Side-chain swaps in a minibinder against a putative pre-16S rRNA nuclease

The target is a putative pre-16S rRNA nuclease from bacteria. Its binding site combines a largely nonpolar loop and strand with helices carrying both hydrophobic and charged side chains.

Target sequence: MGRALAIDYGRKRCGVAVTDPARIIASPLLTVPSGELEAFLREYIPQENVTDVIIGYPVTMNNLPSESVKYIDPFIARFRKIFPEIPLHLADERFTSQMALQTMIEGGVSKSGRRDKGMADRISASIILQSWLTGRENKNRN

Starting binder, a helical design of 66 residues: MTERERIIARAFNRLLKEFKKTTDPDRKVYILVKMSGLAHLLGYSNEETPDIIRAVVKGKELPLKE

Predicted structure:
């Protein structure tokens, strides 16, 4: 079974998380500059046998376009051109940043550690990936 | 308990041991994220999971049904 990979896509930085091949553990992987994300995926996806990709997609509470959509939509279109055989799943990310911060606080991370923007991005990507895994687990229970 | 649930529970307990040994706060958070994900796979809700994690870190057993 191939790995699943999640992206918390930002204007300047993207957080990346990946599962093991059995899709049991979603783990923070790295933060990559947004301009370098495609090059990373072109190498990582075939090397690590990634077969599903999930990207956080911003939706406002009133269904108005988020500022982030302006740079996420072009990436989605390009991803589908480059990797037509790999499903790209859009995930609701409205609460992932708050959940990442809460997890860091509950883990006892110092105030200086919580200011590491790359760490928060990686944790957010892991939360997106966990949510996707949990949703699939519930559907497969039958 | 299914075999998949046993695998998930064993992974959770291994991460818990690592959490208790680790002094690096960044690594601790990564371990907590993984443990939370495993708890969700075992069917615990977002509301339940922080309390369950907090309890097992303090020495309680993960509440699994056989």
């Amino acid at each position: 079974m191939g790995r699943a990979l999640a992206i918390d896509y930002g204007r300047k930085r993207c957080g990346v998380a990946v599962t093991d091949p059995a899709r049991i553990i979603a783990s923070p992987l790295l933060t990559v500059p947004s301009g370098e994300l495609e090059a990373f995926l072109r190498e990582y996806i075939p090397q690590e046998n990634v077969t599903d990709v999930i990207i956080g997609y911003p939706v406002t509470m009133n269904n108005l376009p988020s500022e982030s959509v302006k740079y996420i939509d072009p990436f989605i279109a390009r991803f589908r051109k480059i990797f037509p055989e790999i499903p790209l799943h859009l995930a609701d990310e409205r609460f992932t940043s708050q959940m990442a911060l809460q997890t860091m606080i509950e883990g006892g991370v110092s105030k200086s550690g919580r200011r590491d923007k790359g760490m928060a991005d990686r944790i957010s990507a892991s939360i997106i990936l966990q949510s996707w895994l949990t949703g699939r687990e519930n559907k497969n229970r039958n | 308990m299914t075999e998949r649930e046993r695998i998930i529970a064993r992974a959770f307990n291994r991460l818990l041991k690592e959490f208790k040994k680790t002094t690096d706060p960044d690594r601790k958070v990564y371990i907590l994220v993984k443990m939370s994900g495993l708890a969700h796979l075992l069917g615990y809700s977002n509301e339940e999971t922080p309390d369950i994690i907090r309890a097992v870190v303090k020495g309680k057993e993960l509440p699994l049904k056989e």

All structures and outcomes here are computed predictions rather than measurements. Each trial swaps binder residues in the running best and is judged against it.

1. What does Ile7Gln do to affinity for the target? It raises predicted affinity and is carried forward. In the binder's first helix, either side chain rests against target Ile24. With glutamine, binder Arg4 gains hydrogen bonds to the backbone of target Ala22 and Arg23, so the benefit may come from settling a neighbour against the loop.

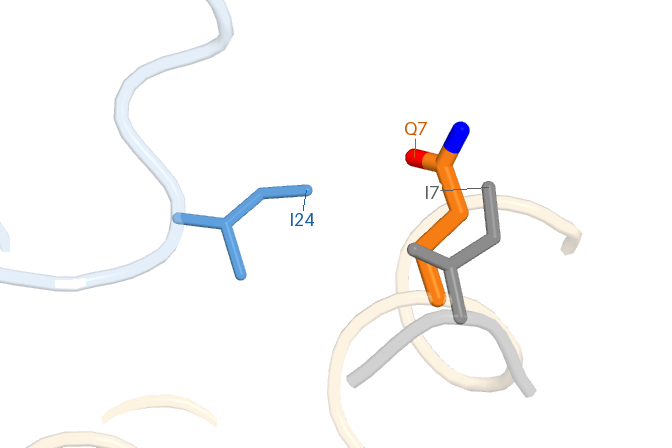
Ile7Gln beside target Ile24, with the old side chain gray, the new one orange and the target blue. Dashes in these pictures mark polar contacts in a single prediction; the discussion ignores those that don't recur across predictions.

2. Would Asp26Asn + Lys34Met be worth keeping? Yes, predicted binding improves, and both swaps stay. These second-helix positions keep their target partners: Met119 for position 26, and Ile25 and Ser27 for position 34. Shedding charge beside mostly nonpolar residues plausibly helps, though neither swap can be credited alone. Binder His40 also gains contact with target Thr134.

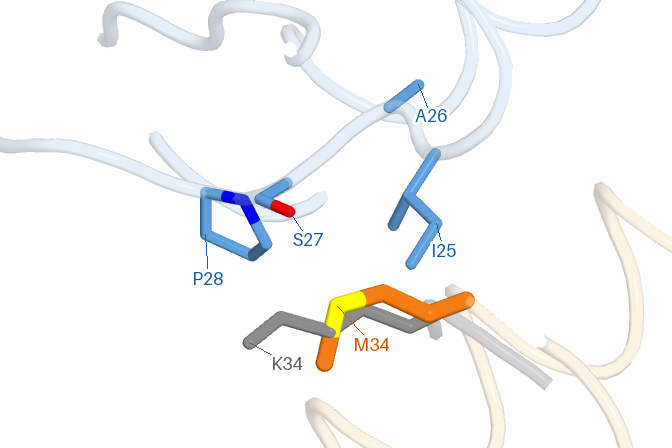
Lys34Met beside target Ile25, Ala26, Ser27 and Pro28.

3. How does Tyr30Ile + Gly37Ser affect recognition of the target? Predicted recognition suffers greatly, and the pair is dropped. In the second helix, binder Tyr30 lies against target Pro28, Met119 and Ile123 and hydrogen-bonds to Arg122, while the backbone of binder Gly37 bonds to target Gln130. The variant cannot be placed reliably, so lost polar bonding at 30 and crowding at 37 are only possibilities.

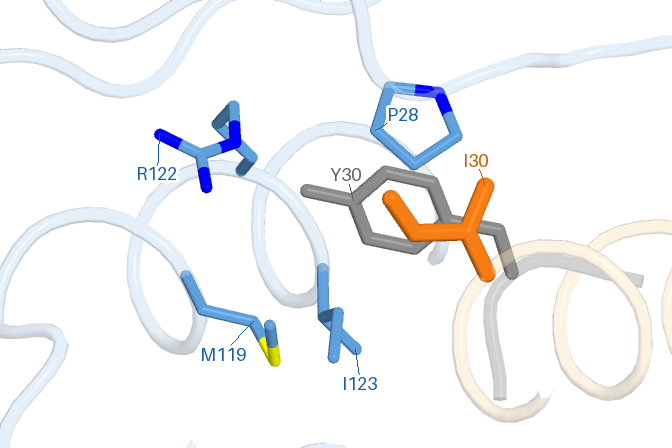
Tyr30Ile among target Pro28, Met119, Arg122 and Ile123.

4. What does Leu15Met + Leu38Lys do to the interaction? It loosens the modelled interaction sharply and is set aside. Binder Leu15, in the first helix, grazes target Ile25, while binder Leu38, in the second, meets target Ile24 and Ile25. No dependable bound arrangement emerges afterwards. Burying a lysine against isoleucines could be costly, although the methionine may contribute.

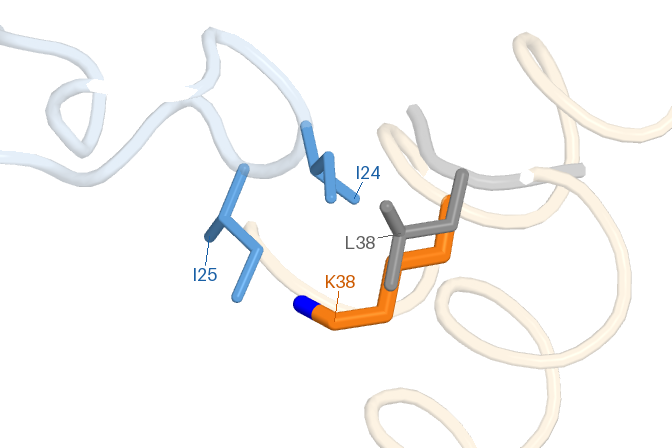
Leu38Lys beside target Ile24 and Ile25.

5. What does Met34Asn do to affinity? It lowers predicted affinity greatly, so methionine stays. Asparagine still touches target Ile25 and adds a hydrogen bond to the backbone of Ala26, but leaves Ser27. Among other shifts, binder Tyr30 loses target Met119 and Ile123, and binder Leu41 loses target Ile24. The short polar side chain seems to unsettle more packing than the new contacts repay.

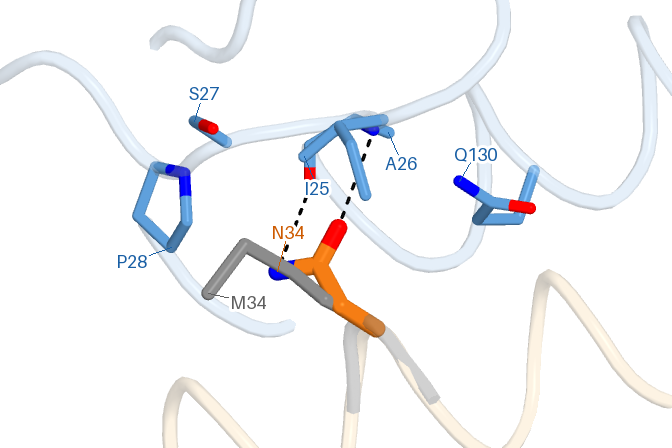
Met34Asn with target Ile25, Ala26, Ser27 and Pro28.

6. If Gly37Gln were adopted, would binding benefit? No, predicted binding declines steeply, and glycine stays. Its backbone hydrogen-bonds to target Gln130, whereas the variant has no trustworthy placement. The helices probably approach too closely here to admit a long side chain.

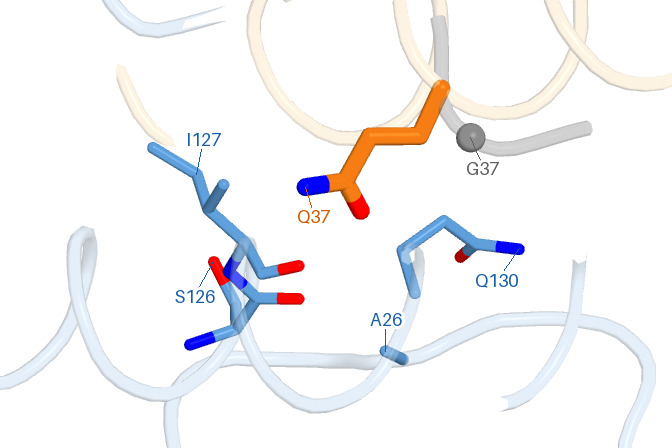
Gly37Gln among target Ala26, Ser126, Ile127 and Gln130.

7. Could you explain the effect of Arg4Val on recognition? Modelled recognition suffers badly, and the swap is dropped. From the first helix, binder Arg4 forms a salt bridge with target Glu137 and hydrogen-bonds to the backbone of target Ala22 and Arg23. Valine's side chain can do neither, which likely explains why the binder's position becomes uncertain.

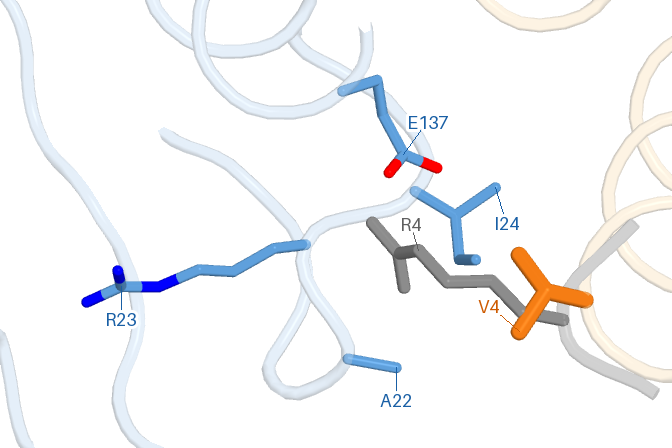
Arg4Val near target Ala22, Arg23, Ile24 and Glu137.

8. What happens to the interaction with Arg4Lys + Met34Lys? It is predicted to loosen greatly, so neither swap stays. Binder Lys4 keeps the salt bridge to target Glu137 but loses the backbone hydrogen bonds, and binder Lys34 still meets target Ile25 and Ser27. Elsewhere, packing fades at target Ile24 and Ile25 and grows around Gly107 to Val109. Charge alone may not replace arginine's branched hydrogen-bonding tip, but the return to lysine at 34 could share the blame.

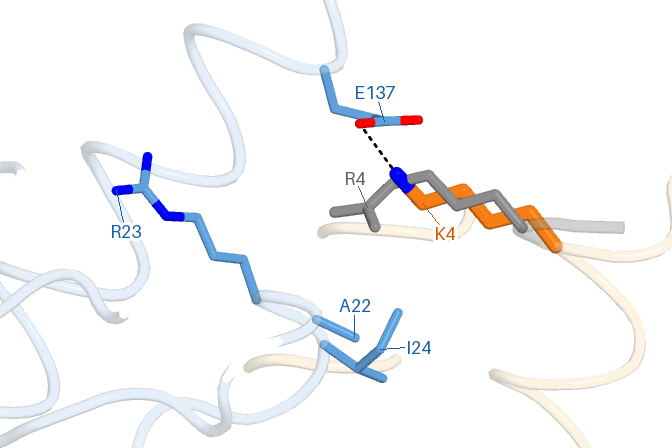
Arg4Lys near target Ala22, Arg23, Ile24 and Glu137.

9. What does Ala11Lys + Asn26Arg do to affinity? It lowers expected affinity sharply and is discarded. Binder Ala11, in the first helix, sits against target Ile25, and binder Asn26 against target Met119. Long, charged replacements may suit these nonpolar partners poorly, though there is no reliable complex to inspect.

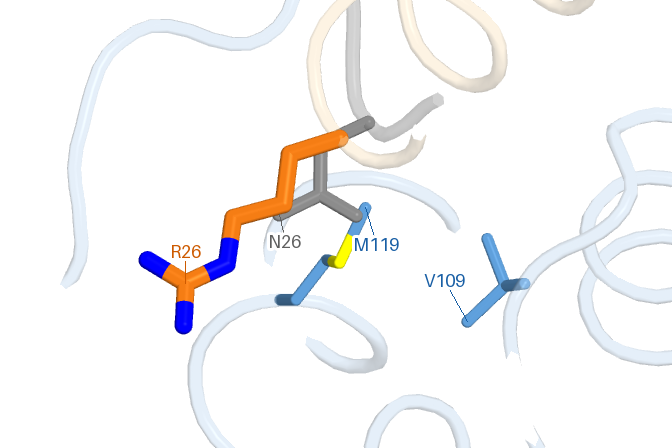
Asn26Arg beside target Val109 and Met119.

10. Would Thr2Ser + Tyr30Asp be worth adopting? Not especially; predicted binding barely changes, and the running best stands. Binder position 2, in a loop, has no lasting target contact either way. Binder Asp30 keeps target Pro28, gives up Met119 and Ile123, and replaces the hydrogen bond to Arg122 with a salt bridge. That charge pairing may offset the lost ring packing.

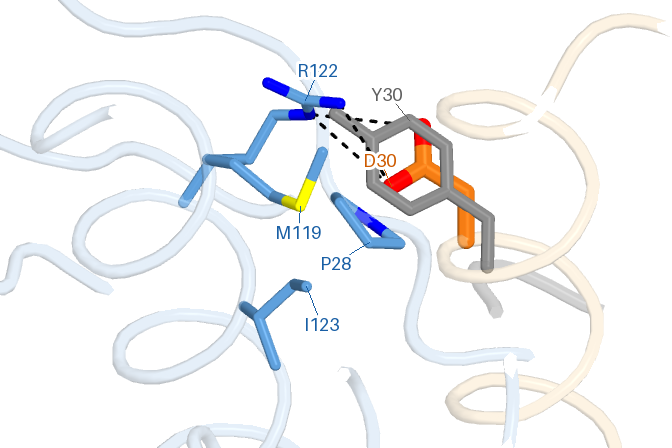
Tyr30Asp among target Pro28, Met119, Arg122 and Ile123.

11. How well does the binder recognise the target with Asn26Ile + Leu41Thr? Predicted recognition suffers, and the pair is dropped. Binder position 26 still touches target Met119. In the second helix, binder Leu41 reaches target Ile24, Leu133 and Glu137, with a backbone hydrogen bond to Arg141. Threonine keeps only Glu137 of these and bonds to target Gln130, perhaps a poor trade for the hydrophobic coverage.

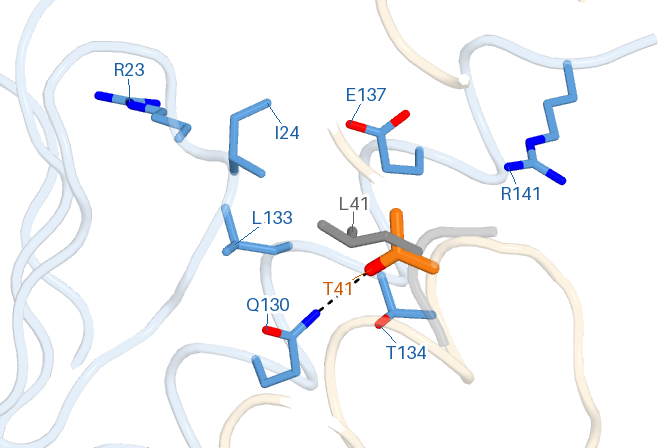
Leu41Thr with target Ile24, Gln130, Leu133, Glu137 and Arg141.

12. What does Glu5Tyr + Gly43Thr do to the interaction? It loosens the computed interaction greatly and is set aside. Binder Glu5, in the first helix, and Gly43, in a loop, only brush target Arg141, and the variant has no convincing placement. These contacts do not explain the loss, though the loop may need glycine's flexibility.

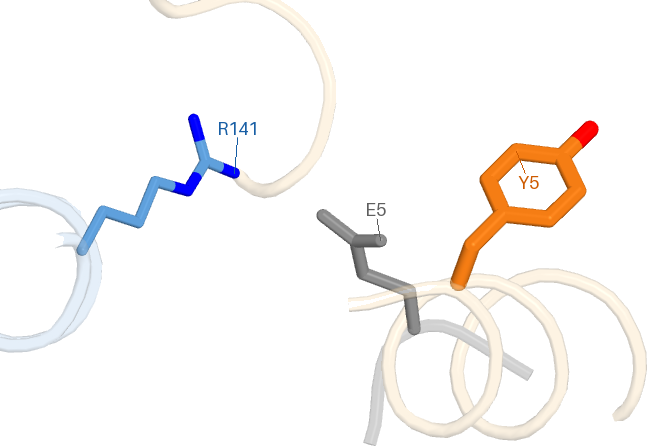
Glu5Tyr beside target Arg141.

13. What does Leu38Phe + Gly43Ser do to affinity? Predicted affinity falls steeply, and neither swap stays. How the variant would dock is unclear. A rigid ring may crowd target Ile24 and Ile25, where leucine fits, or replacing glycine may strain the binder loop near target Arg141.

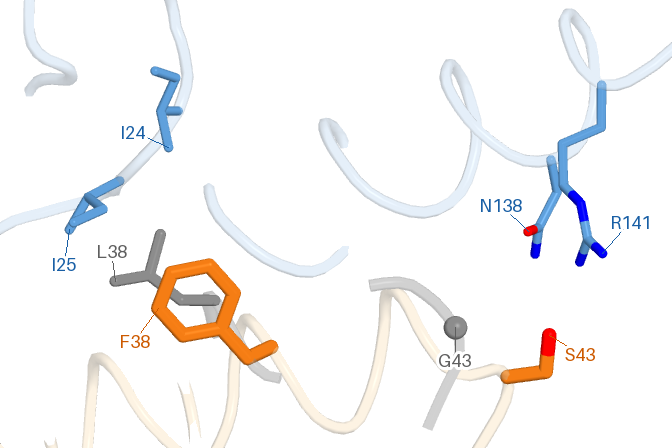
Leu38Phe + Gly43Ser with target Ile24, Ile25, Asn138 and Arg141.

14. Is Glu5Ile + Gln7Leu worth keeping? Not especially; modelled binding holds about steady, and the running best remains. Binder position 5 loses its faint contact with target Arg141, while leucine at 7 meets target Ile24 as glutamine does. Both positions appear tolerant, unless opposing effects cancel.

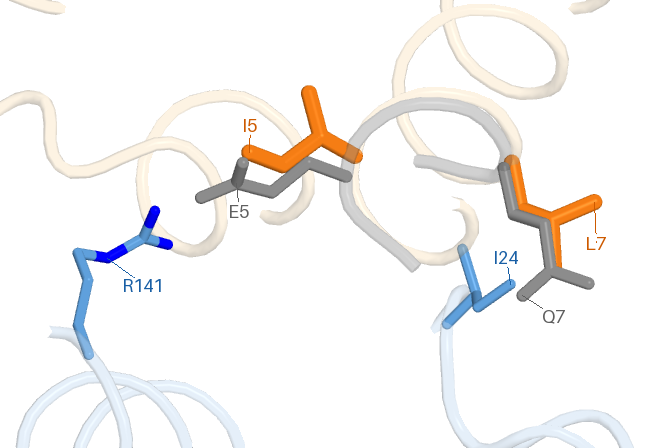
Glu5Ile + Gln7Leu with target Ile24 and Arg141.

15. How does Ala11Leu + Val33Tyr affect recognition? It suffers severely in the prediction, and the pair is discarded. Binder Ala11 nestles against target Ile25, and binder Val33, in the second helix, against target Thr103 and Ile123. Either larger replacement might overfill its space, but the resulting complex is too uncertain to tell.

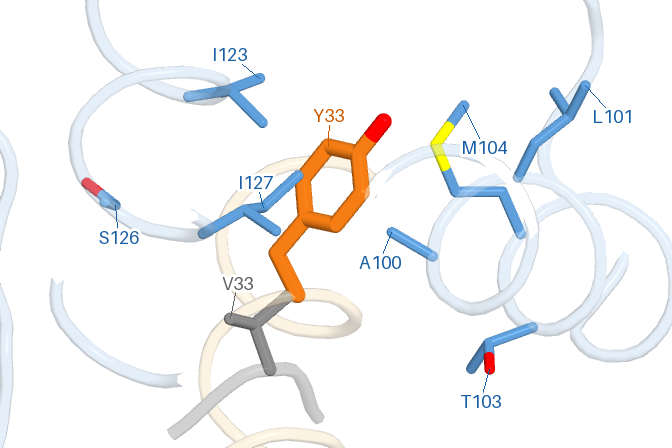
Val33Tyr among target Thr103, Met104, Ile123, Ser126 and Ile127.

16. What becomes of the interaction with Arg4His + Gly43Tyr? It is expected to loosen greatly, so the running best stands. No credible bound structure results. Histidine is shorter than arginine and mostly neutral, so it probably cannot link target Glu137 to the Ala22 and Arg23 backbone. Losing the binder's loop glycine may also matter.

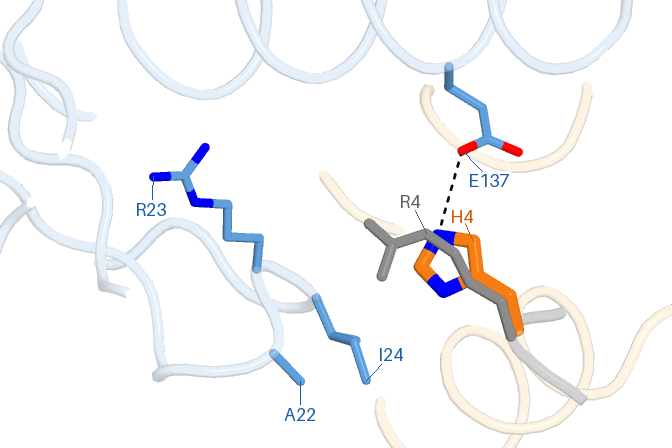
Arg4His near target Ala22, Arg23, Ile24 and Glu137.

17. What does Leu38Ala + Pro50Arg do to affinity? It raises predicted affinity greatly, and both swaps are kept. Where leucine presses on target Ile24 and Ile25, alanine only skims Ile25 and Gln130, while binder Ile8 gains contact with target Ile24. A smaller side chain may let the target loop settle better. Binder position 50 has no lasting target contact either way, but removing proline could steady the third helix, so the credit cannot be assigned.

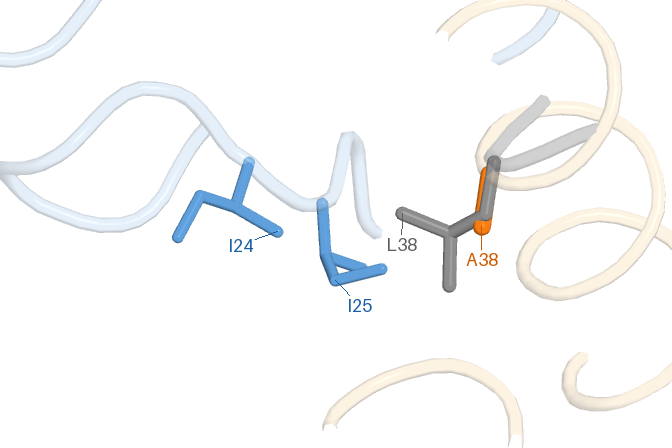
Leu38Ala beside target Ile24 and Ile25.

The overall best design carries Ile7Gln + Asp26Asn + Lys34Met + Leu38Ala + Pro50Arg. It is predicted to bind far better than the start, with a confidently modelled interface.

Final sequence: MTERERQIARAFNRLLKEFKKTTDPNRKVYILVMMSGAAHLLGYSNEETRDIIRAVVKGKELPLKE

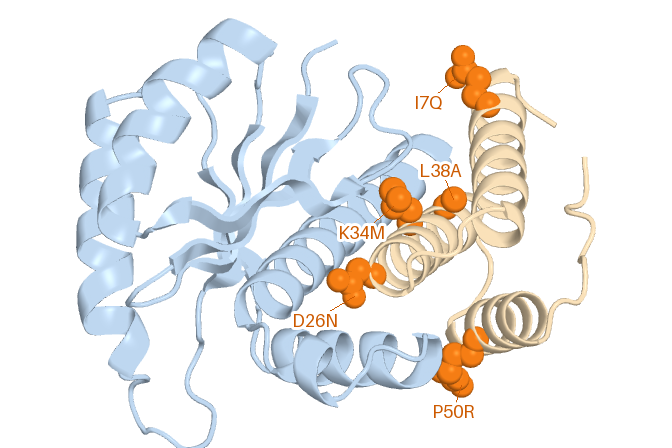
The whole final complex, with the target pale blue, the binder pale orange and side chains that differ from the start as orange spheres.

What does this target want from a binder? The predictions favor arginine at binder position 4, linking target Glu137 to the loop backbone, methionine at 34 against target Ile25 and Ser27, and glycine at 37 beside target Gln130. Single swaps support each of these.

Paired swaps suggest, less firmly, alanine at binder positions 11 and 38, neutral asparagine at 26, compact valine at 33, hydrophobic leucine at 41 and glycine at 43. Binder Val29 covers target Met104, Val109 and Met119 but is untested. Binder position 30 appears to accept tyrosine or aspartate, both of which engage target Arg122. The predictions argue against shortening binder Arg4, trading broad hydrophobic packing for a lone hydrogen bond, and adding bulk or charge where the binder lies close against the target's isoleucines.